# Antibody Fv designs against an HTH hxlR-type domain-containing protein

Target, an HTH hxlR-type domain-containing protein: MGIKKFLQSYYVETLLFLHRVEKTRHRDIAIRIASRGTLTNVLNSLLQEGLIAREIEVNAKPIRSYYSITDRGRTVAEKLNEIKYIMIEQSSRFQSQEQVGD

Starting Fv, numbered sequentially along each chain: VH: EVQLQESGPSLVKPSQTLSLTCSVTGVSIEYKLPNWIRKFPGNKFEYMGYILFSGDASYNPSLKSRISFTRDTSKNQFYLKLNSVTTEDTATYYCAIKKGKIWGAGTTVTVSS VL: DVVMTQSPVSLPVSLGDQASISCRSSQSLYKPYDGNQLHWFLQKPGQSPKLLIYKASNRASGVPDRFSGSGSGTDFTFKISRVEAEDLGVYFCFQSYSTPYTFGGGTKLEIK

Backbone model:
Amino acid sequence: MGIKKFLQSYYVETLLFLHRVEKTRHRDIAIRIASRGTLTNVLNSLLQEGLIAREIEVNAKPIRSYYSITDRGRTVAEKLNEIKYIMIEQSSRFQSQEQVGD
Amino acid sequence: EVQLQESGPSLVKPSQTLSLTCSVTGVSIEYKLPNWIRKFPGNKFEYMGYILFSGDASYNPSLKSRISFTRDTSKNQFYLKLNSVTTEDTATYYCAIKKGKIWGAGTTVTVSS
Amino acid sequence: DVVMTQSPVSLPVSLGDQASISCRSSQSLYKPYDGNQLHWFLQKPGQSPKLLIYKASNRASGVPDRFSGSGSGTDFTFKISRVEAEDLGVYFCFQSYSTPYTFGGGTKLEIK
């Protein structure tokens, strides 16, 4: 298994997606990650690691769950992006992503 | 440099629909989380809601039956519609991104006959 | 809805004084691994709001170190160590813990 394939795991992909979009619904993540069963396990693991947070909008019908990246998750995502860039792009220029401020 | 600017009517009659545009320069709104906030006379702010990357929106329940948000990433704009306005909707309306780090200048809307 | 109670409503000061503003929430704003979802804004006359402090105690970029925030859970304090003329305006606390997000009633910082 190549380094590039390892870095495209559902855990890393989900965390990096939430780093980019700040907050989104479960179904928006599901569109980008394979099956709902796999996604449920990924989200629960990321929640348990404290890398993402869940917010529930109880006034929505049906009730909506939103996911956002935490401060801890942002730190991990930034390091993963650095690692991903180094391991995949040997000859490419260093590309900066937009910095997320608060 | 990132800038936001609200635009729309300054005067709207009761029962009409208020339509506002937020124009964004300096950054793409594609992956941002746009917000709408309003400030009533007397320094009282109300958070109106936000629109997700996907186009889905979360609204303040006090406005949910009357409000809608949309966006157009090709124009780098996002929009507010508030139906059936009353004089109680008179406020300064702001758009914001980056978790309130960047606000528009605000536009004052008066609802009066 | 999370109720944000801010005091005082008006805070007259002399330039160079310390200023202290209180904000209390009707429920805890703490999220594990993400901090307190409590933020402070300043709105100067004729301007849009400016973020000063995020997540209770972190200064936003470009905000002078005379501004500080503290507190956790339900009780939060904003301080200015030495008030300058440019600091005058209305200060608001804001919670992003749960929807609908809510603001405090504001504290007007003004010259005695």
């Amino acid at each position: 298994m190549g380094i590039k394939k390892f870095l495209q795991s559902y855990y890393v992909e989900t965390l990096l997606f939430l780093h980019r979009v700040e907050k989104t619904r479960h179904r928006d993540i599901a569109i980008r990650i394979a099956s709902r069963g796999t996604l449920t396990n990924v989200l629960n693991s990321l929640l348990q690691e404290g890398l993402i947070a869940r917010e529930i909008e109880v006034n929505a019908k049906p009730i909506r769950s939103y996911y956002s990246i935490t401060d801890r998750g942002r730190t991990v995502a930034e390091k993963l992006n650095e690692i991903k860039y180094i391991m995949i792009e040997q000859s490419s220029r260093f590309q900066s992503q937009e910095q997320v401020g608060d | 440099e990132v800038q936001l600017q609200e635009s729309g009517p300054s005067l709207v009659k009761p029962s009409q629909t208020l339509s506002l545009t937020c124009s964004v320069t300096g950054v793409s709104i594609e992956y941002k989380l746009p917000n709408w906030i309003r400030k009533f006379p007397g320094n009282k702010f109300e958070y109106m809601g936000y629109i997700l990357f996907s186009g889905d929106a979360s609204y303040n329940p006090s406005l949910k039956s009357r409000i809608s948000f949309t966006r157009d990433t090709s124009k780098n704009q996002f929009y507010l519609k508030l139906n059936s306005v009353t004089t109680e909707d008179t406020a300064t309306y702001y758009c914001a991104i980056k978790k309130g780090k960047i606000w528009g200048a605000g536009t004052t809307v008066t609802v009066s006959s | 809805d999370v109720v944000m109670t801010q005091s005082p409503v008006s805070l007259p000061v002399s330039l160079g004084d310390q200023a202290s503003i209180s904000c209390r929430s009707s429920q805890s704003l703490y999220k594990p691994y993400d901090g307190n979802q409590l933020h402070w804004f300043l709105q100067k006359p004729g301007q849009s709001p400016k973020l000063l402090i995020y997540k209770a105690s972190n200064r936003a970029s470009g905000v002078p170190d005379r501004f500080s925030g503290s507190g956790s859970g339900t009780d939060f304090t904003f301080k200015i160590s030495r008030v300058e003329a440019e600091d005058l305006g209305v200060y608001f606390c804001f919670q992003s813990y749960s929807t609908p997000y809510t603001f405090g009633g504001g504290t007007k910082l003004e010259i005695k």

All structures and outcomes here come from computed predictions, not from measured affinities.

## CDR-H3 and its neighboring loops

The first mutant is VH P34->V + VH K99->R. VH P34 has no steady target contact, and VH K99 sits near the target's like-charged R74. Predicted effect: favorable for binding. VH V34 still makes no steady contact, but VH R99 packs against target E22, R74 and D102 and forms salt bridges with both acids. Arginine's reach may explain the gain, though valine could help by reshaping CDR-H1. This becomes the parent sequence.

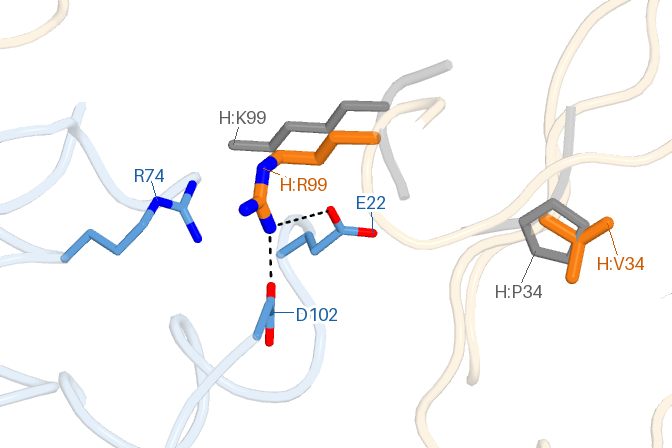
VH K99->R + VH P34->V near target E22, R74 and D102, with old side chains gray, new ones orange and target residues blue. Throughout, dashed lines are the polar contacts of just the one model drawn; some don't hold up in repeat predictions, and the text doesn't count them.

VH D56->E + VH R99->L changes that arginine and a CDR-H2 aspartate that pairs with target R25, close to D28. With both introduced, predicted affinity falls. VH E56 pairs with target R25 and R27, while VH L99 loses steady contact. The missing arginine contacts probably outweigh the extra salt bridge.

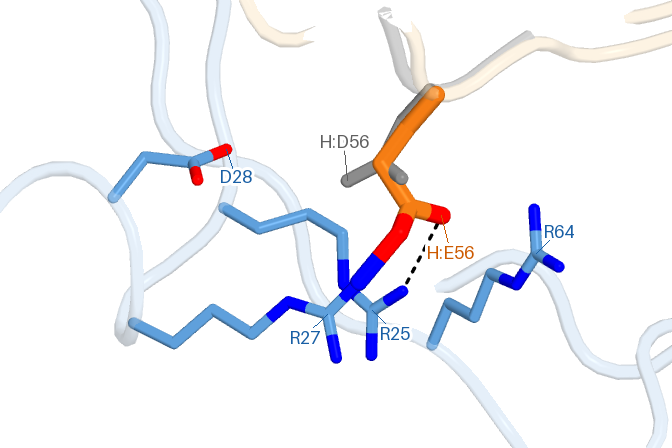
VH D56->E with target R25, R27, D28 and R64.

VH F53->I + VH R99->I replaces the arginine along with a CDR-H2 ring lying against target F17, V21, T24, D28 and R32. This makes predicted binding weaker. VH I53 keeps only target F17, V21 and R32, and VH I99 just grazes target E22. Both cover less surface, so either could be responsible.

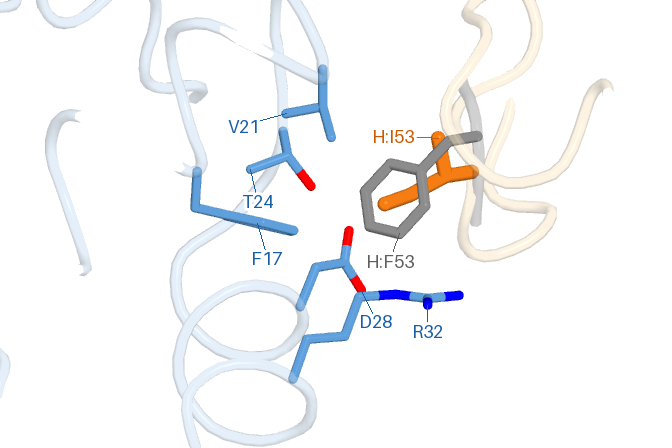
VH F53->I with target F17, V21, T24, D28 and R32.

VH R99->Y + VL D34->S pairs another arginine swap with a change in CDR-L1, where the aspartate rests on target T70 and hydrogen-bonds to the D71 backbone. The computed effect is unfavorable. VH Y99 contacts target E22 and hydrogen-bonds to R74 but cannot form salt bridges. VL S34 only brushes the target, and neighboring VL Y33 loses a backbone bond to target R72, suggesting a looser loop.

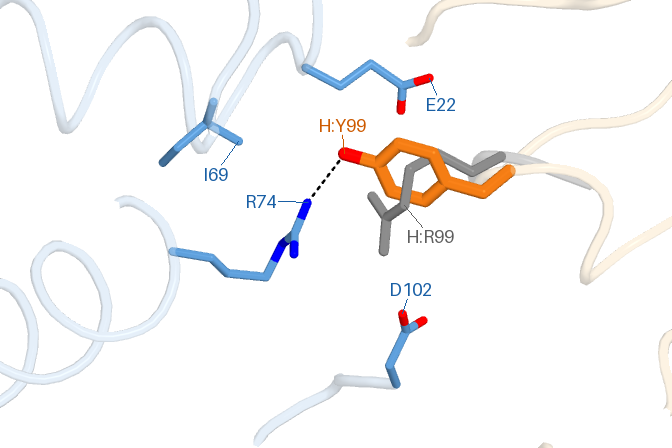
VH R99->Y with target E22, I69, R74 and D102.

## The light chain near target D71 and E55

In VL N36->D + VL K55->T, the asparagine has no steady contact, while the CDR-L2 lysine forms a salt bridge with target D71. With these changes, modelled affinity rises. Neither new residue makes steady contact here, and VH R99 loses its salt bridge to target E22. However, VH D56 gains a hydrogen bond to target Y66, and VH S58 packs against target E57. The Fv may sit slightly differently, but the local contacts do not explain the gain. Both changes enter the parent sequence.

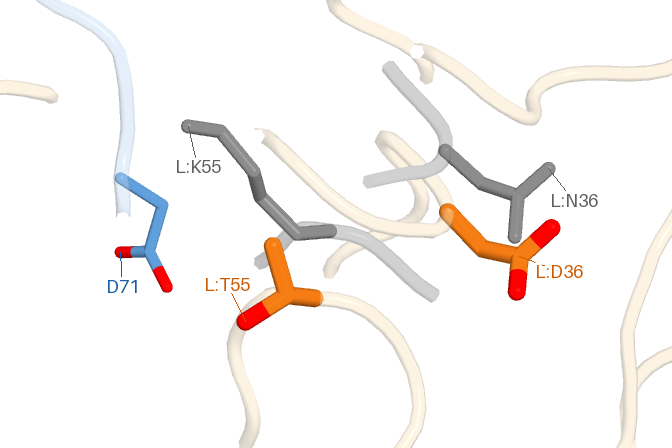
VL K55->T + VL N36->D with target D71.

VL K31->Q + VL Y101->N alters a CDR-L1 lysine paired with target E55 and a CDR-L3 tyrosine that skims target K23. This makes predicted binding much weaker. Neither replacement holds a contact, and CDR-H2 loses hydrogen bonds to target E57 and Y66. Besides the lost charge pair, removing the ring may leave the neighboring heavy-chain loop less supported.

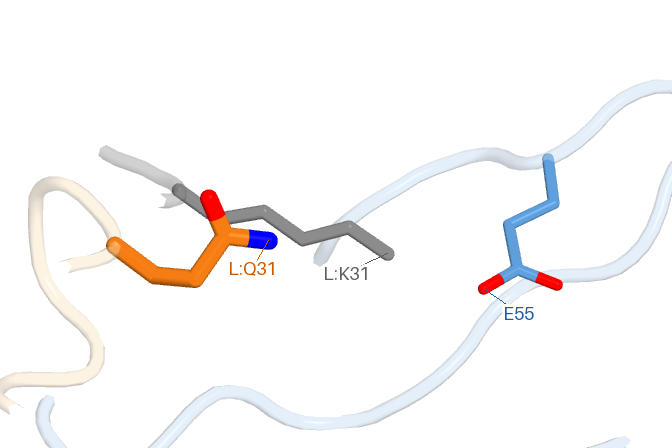
VL K31->Q with target E55.

Next is VH S54->N + VL D34->N. The serine hardly reaches target D28, while the aspartate contacts target T70 and the D71 backbone and now pairs with R74. Predicted effect: favorable. VH N54 hydrogen-bonds to target T24 and D28. VL N34 gives up the salt bridge but keeps the other contacts. Amides plausibly suit both sites because they hydrogen-bond without placing negative charge beside a target aspartate. The parent sequence takes both changes.

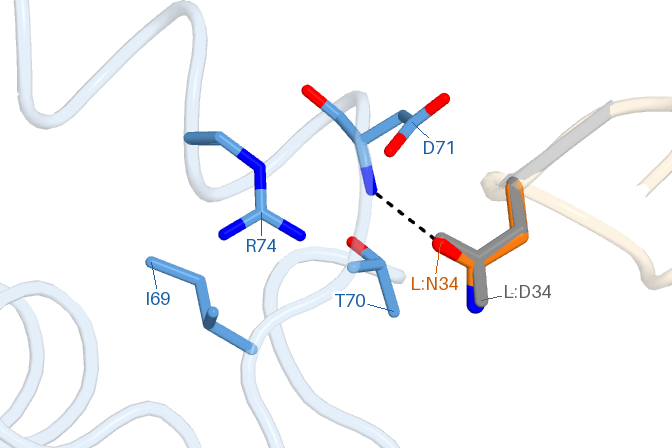
VL D34->N with target I69, T70, D71 and R74.

## The CDR1 tyrosines and CDR-H2

VH Y31->L + VL Y33->L replaces two tyrosines. VH Y31 lies on target helix residues F17, R20 and V21. VL Y33 packs against target G50, T70 and R72, with backbone bonds to D71 and R72. With the leucines in, predicted affinity drops sharply. The complex can no longer be modelled reliably, so new contacts cannot be read. At least one broad ring probably helps position the Fv.

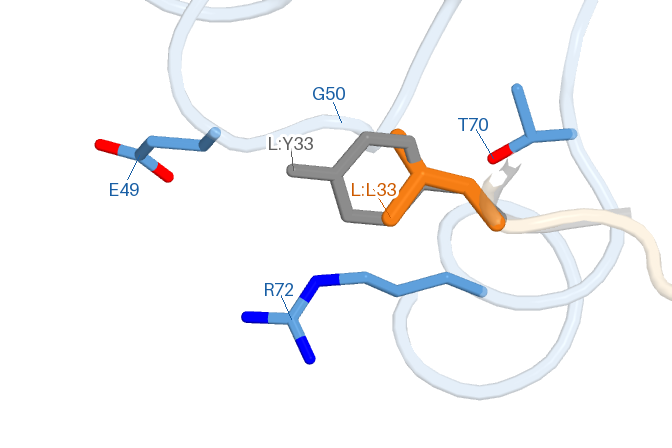
VL Y33->L, laid onto the parent's pose, with target E49, G50, T70 and R72.

VH L52->F + VH D56->E enlarges two CDR-H2 residues. The leucine sits against target K23 and Y66, and the aspartate pairs with target R25 and R64 and hydrogen-bonds to Y66. This makes computed binding far weaker. Both replacements keep those partners, so the contacts leave the drop unexplained. Crowding around target Y66 is one possibility.

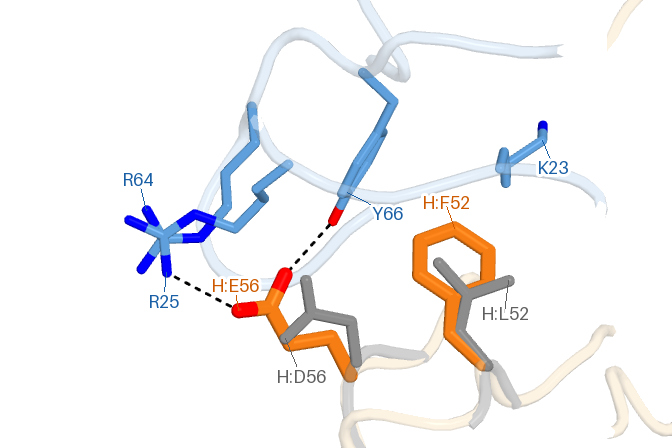
VH D56->E + VH L52->F with target K23, R25, R64 and Y66.

In VH Y50->G + VH Y59->F, the first tyrosine packs against and hydrogen-bonds to target K23 and E57. The second bonds to target N59 backbone to backbone. The expected effect on binding is unfavorable. VH F59 keeps its bond and adds packing on target K61, whereas VH G50 loses contact and VH S58 loses its bond to target E57. Glycine is the likelier cause, since it removes both ring and hydroxyl.

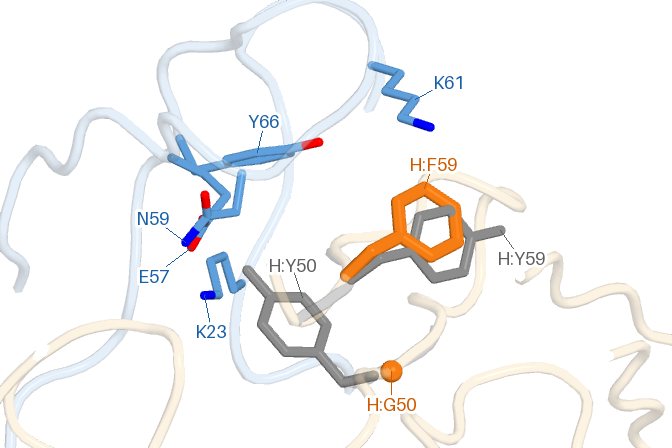
VH Y50->G + VH Y59->F with target K23, E57, N59, K61 and Y66.

## Around target E22, N59 and the T70 loop

VH R99->S + VL K31->R changes an arginine that now packs only on target R74 and a lysine now at the margin of target E55. With this pair, predicted affinity falls steeply. Yet VH S99 hydrogen-bonds to target E22 and R74, and VL R31 forms a salt bridge with target E55. Contacts with target E57, N59 and T70 disappear elsewhere, so the new bonds may come at the cost of the overall fit.

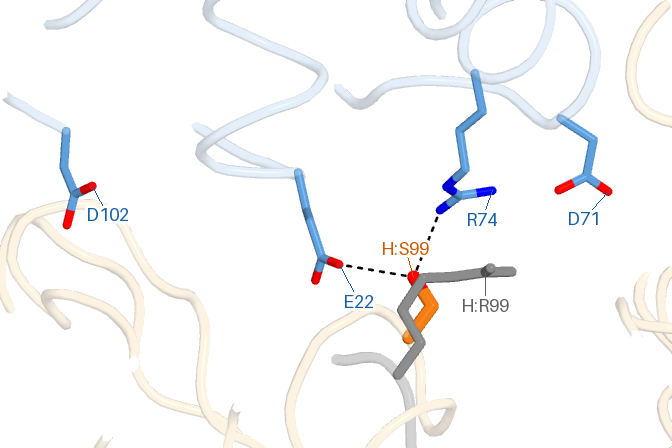
VH R99->S with target E22, D71, R74 and D102.

VH Y59->V + VH K101->T involves the tyrosine whose backbone meets target N59 and a CDR-H3 lysine with no steady contact. Predicted binding is about the same. VH V59 keeps the backbone bond and VH T101 makes no steady contact, suggesting neither original side chain contributes much. The parent sequence stays.

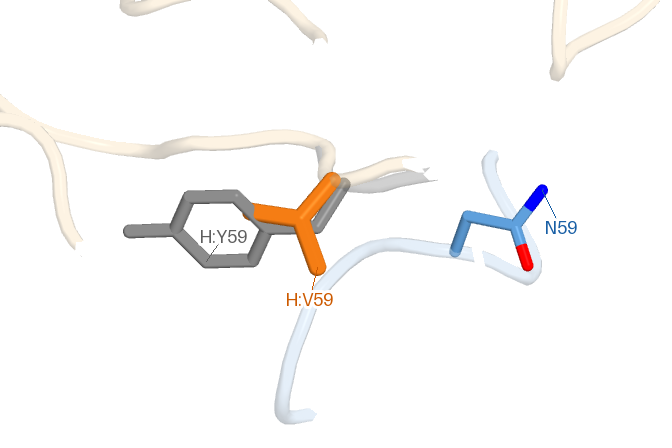
VH Y59->V with target N59.

VL Y33->V + VL N34->R changes both CDR-L1 residues lying along target T70 to R72. Predicted effect: unfavorable. VL R34 pairs with target E55 and hydrogen-bonds to S68 and the I69 backbone, but brings positive charge near R74. VL V33 retains only target G50, and the backbone bonds to D71 and R72 are gone. The arginine's contacts apparently cannot make up for that loss.

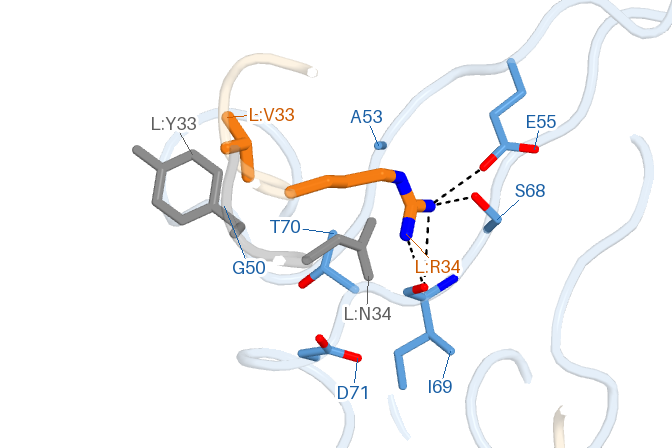
VL N34->R + VL Y33->V with target G50, E55, S68, I69, T70 and D71.

VH L33->M + VH L52->I swaps one leucine resting on target E22 and another on K23 and Y66. With both introduced, modelled affinity holds roughly steady. VH M33 also reaches target K23, and VH I52 keeps the same partners. Hydrophobic side chains of similar size seem to fit here, though neither change is carried forward.

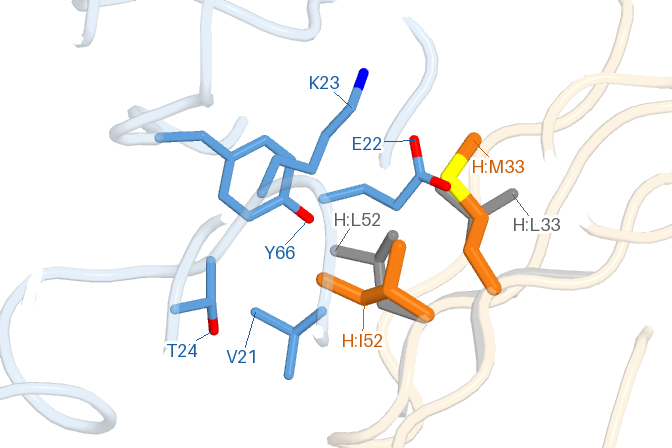
VH L33->M + VH L52->I with target V21, E22, K23, T24 and Y66.

## The target's F17 helix and K23 strand

VH Y31->A + VH D56->E alters the ring on target F17, R20 and V21 and the acid paired with R25 and R64. This makes predicted binding much weaker. VH A31 scarcely meets the helix, and VH E56 trades target R64 for R27. Lost ring packing is a likely cause, but the glutamate has also featured in two earlier weaker mutants and may share the blame.

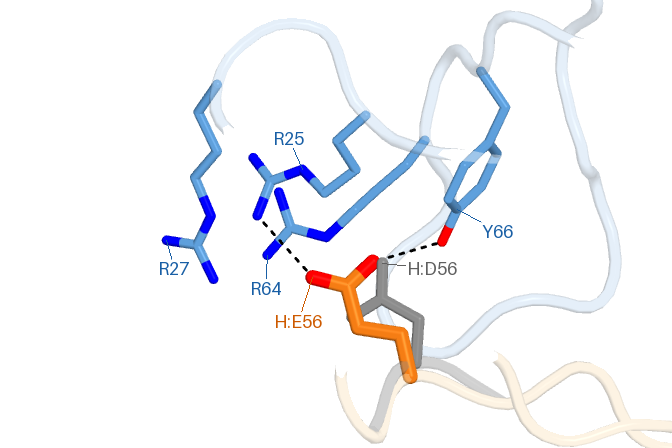
VH D56->E with target R25, R27, R64 and Y66.

VH Y50->R + VL Y33->I replaces the tyrosine spanning target K23 and E57 and the one against G50, T70 and R72. The computed effect is strongly unfavorable. No dependable pose emerges. Arginine might repel target K23, and isoleucine lacks the ring's flat surface, but their contributions cannot be separated.

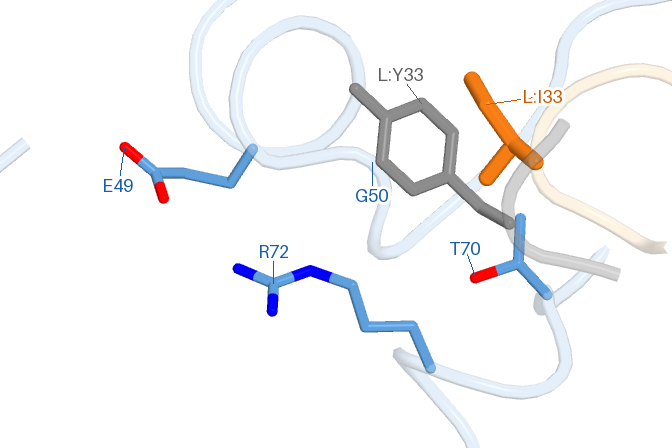
VL Y33->I with target E49, G50, T70 and R72.

## What this target wants from a binder

The best design carries VH P34->V + VH S54->N + VH K99->R + VL D34->N + VL N36->D + VL K55->T. It is predicted to bind far better than the start, with a confidently modelled interface in which VL T55 now hydrogen-bonds to target D71.

Its sequence: VH: EVQLQESGPSLVKPSQTLSLTCSVTGVSIEYKLVNWIRKFPGNKFEYMGYILFNGDASYNPSLKSRISFTRDTSKNQFYLKLNSVTTEDTATYYCAIKRGKIWGAGTTVTVSS VL: DVVMTQSPVSLPVSLGDQASISCRSSQSLYKPYNGDQLHWFLQKPGQSPKLLIYTASNRASGVPDRFSGSGSGTDFTFKISRVEAEDLGVYFCFQSYSTPYTFGGGTKLEIK

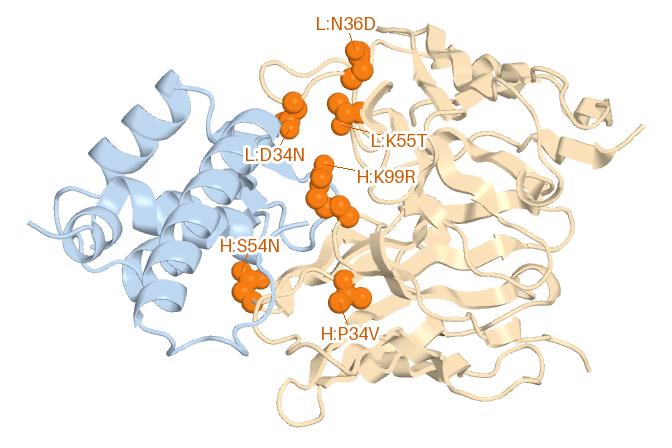
The whole final complex, with the target pale blue, the binder pale orange and side chains that differ from the start as orange spheres.

Every mutant combines two changes, so preferences at single positions are inferences. The predictions favor aromatic rings at VH Y31 and VH F53 over the target's F17/V21 patch, VH Y50 across target K23 and E57, and VL Y33 against target G50, T70 and R72.

Around these, they favor the short acid VH D56 for target R25, R64 and Y66, and the neutral amides VH N54 and VL N34 beside target D28 and D71. Arginine is preferred at VH 99, although its partners vary between models. VH 33 and VH 52 suit medium hydrophobic residues, while VH 59 works mainly through its backbone and tolerates valine.

The predictions argue against replacing those four rings, adding bulk at VH 52 and VH 56, or changing VL K31 and VL Y101 together. Extra salt bridges are a poor guide here, since several mutants gain one and are still predicted to bind more weakly.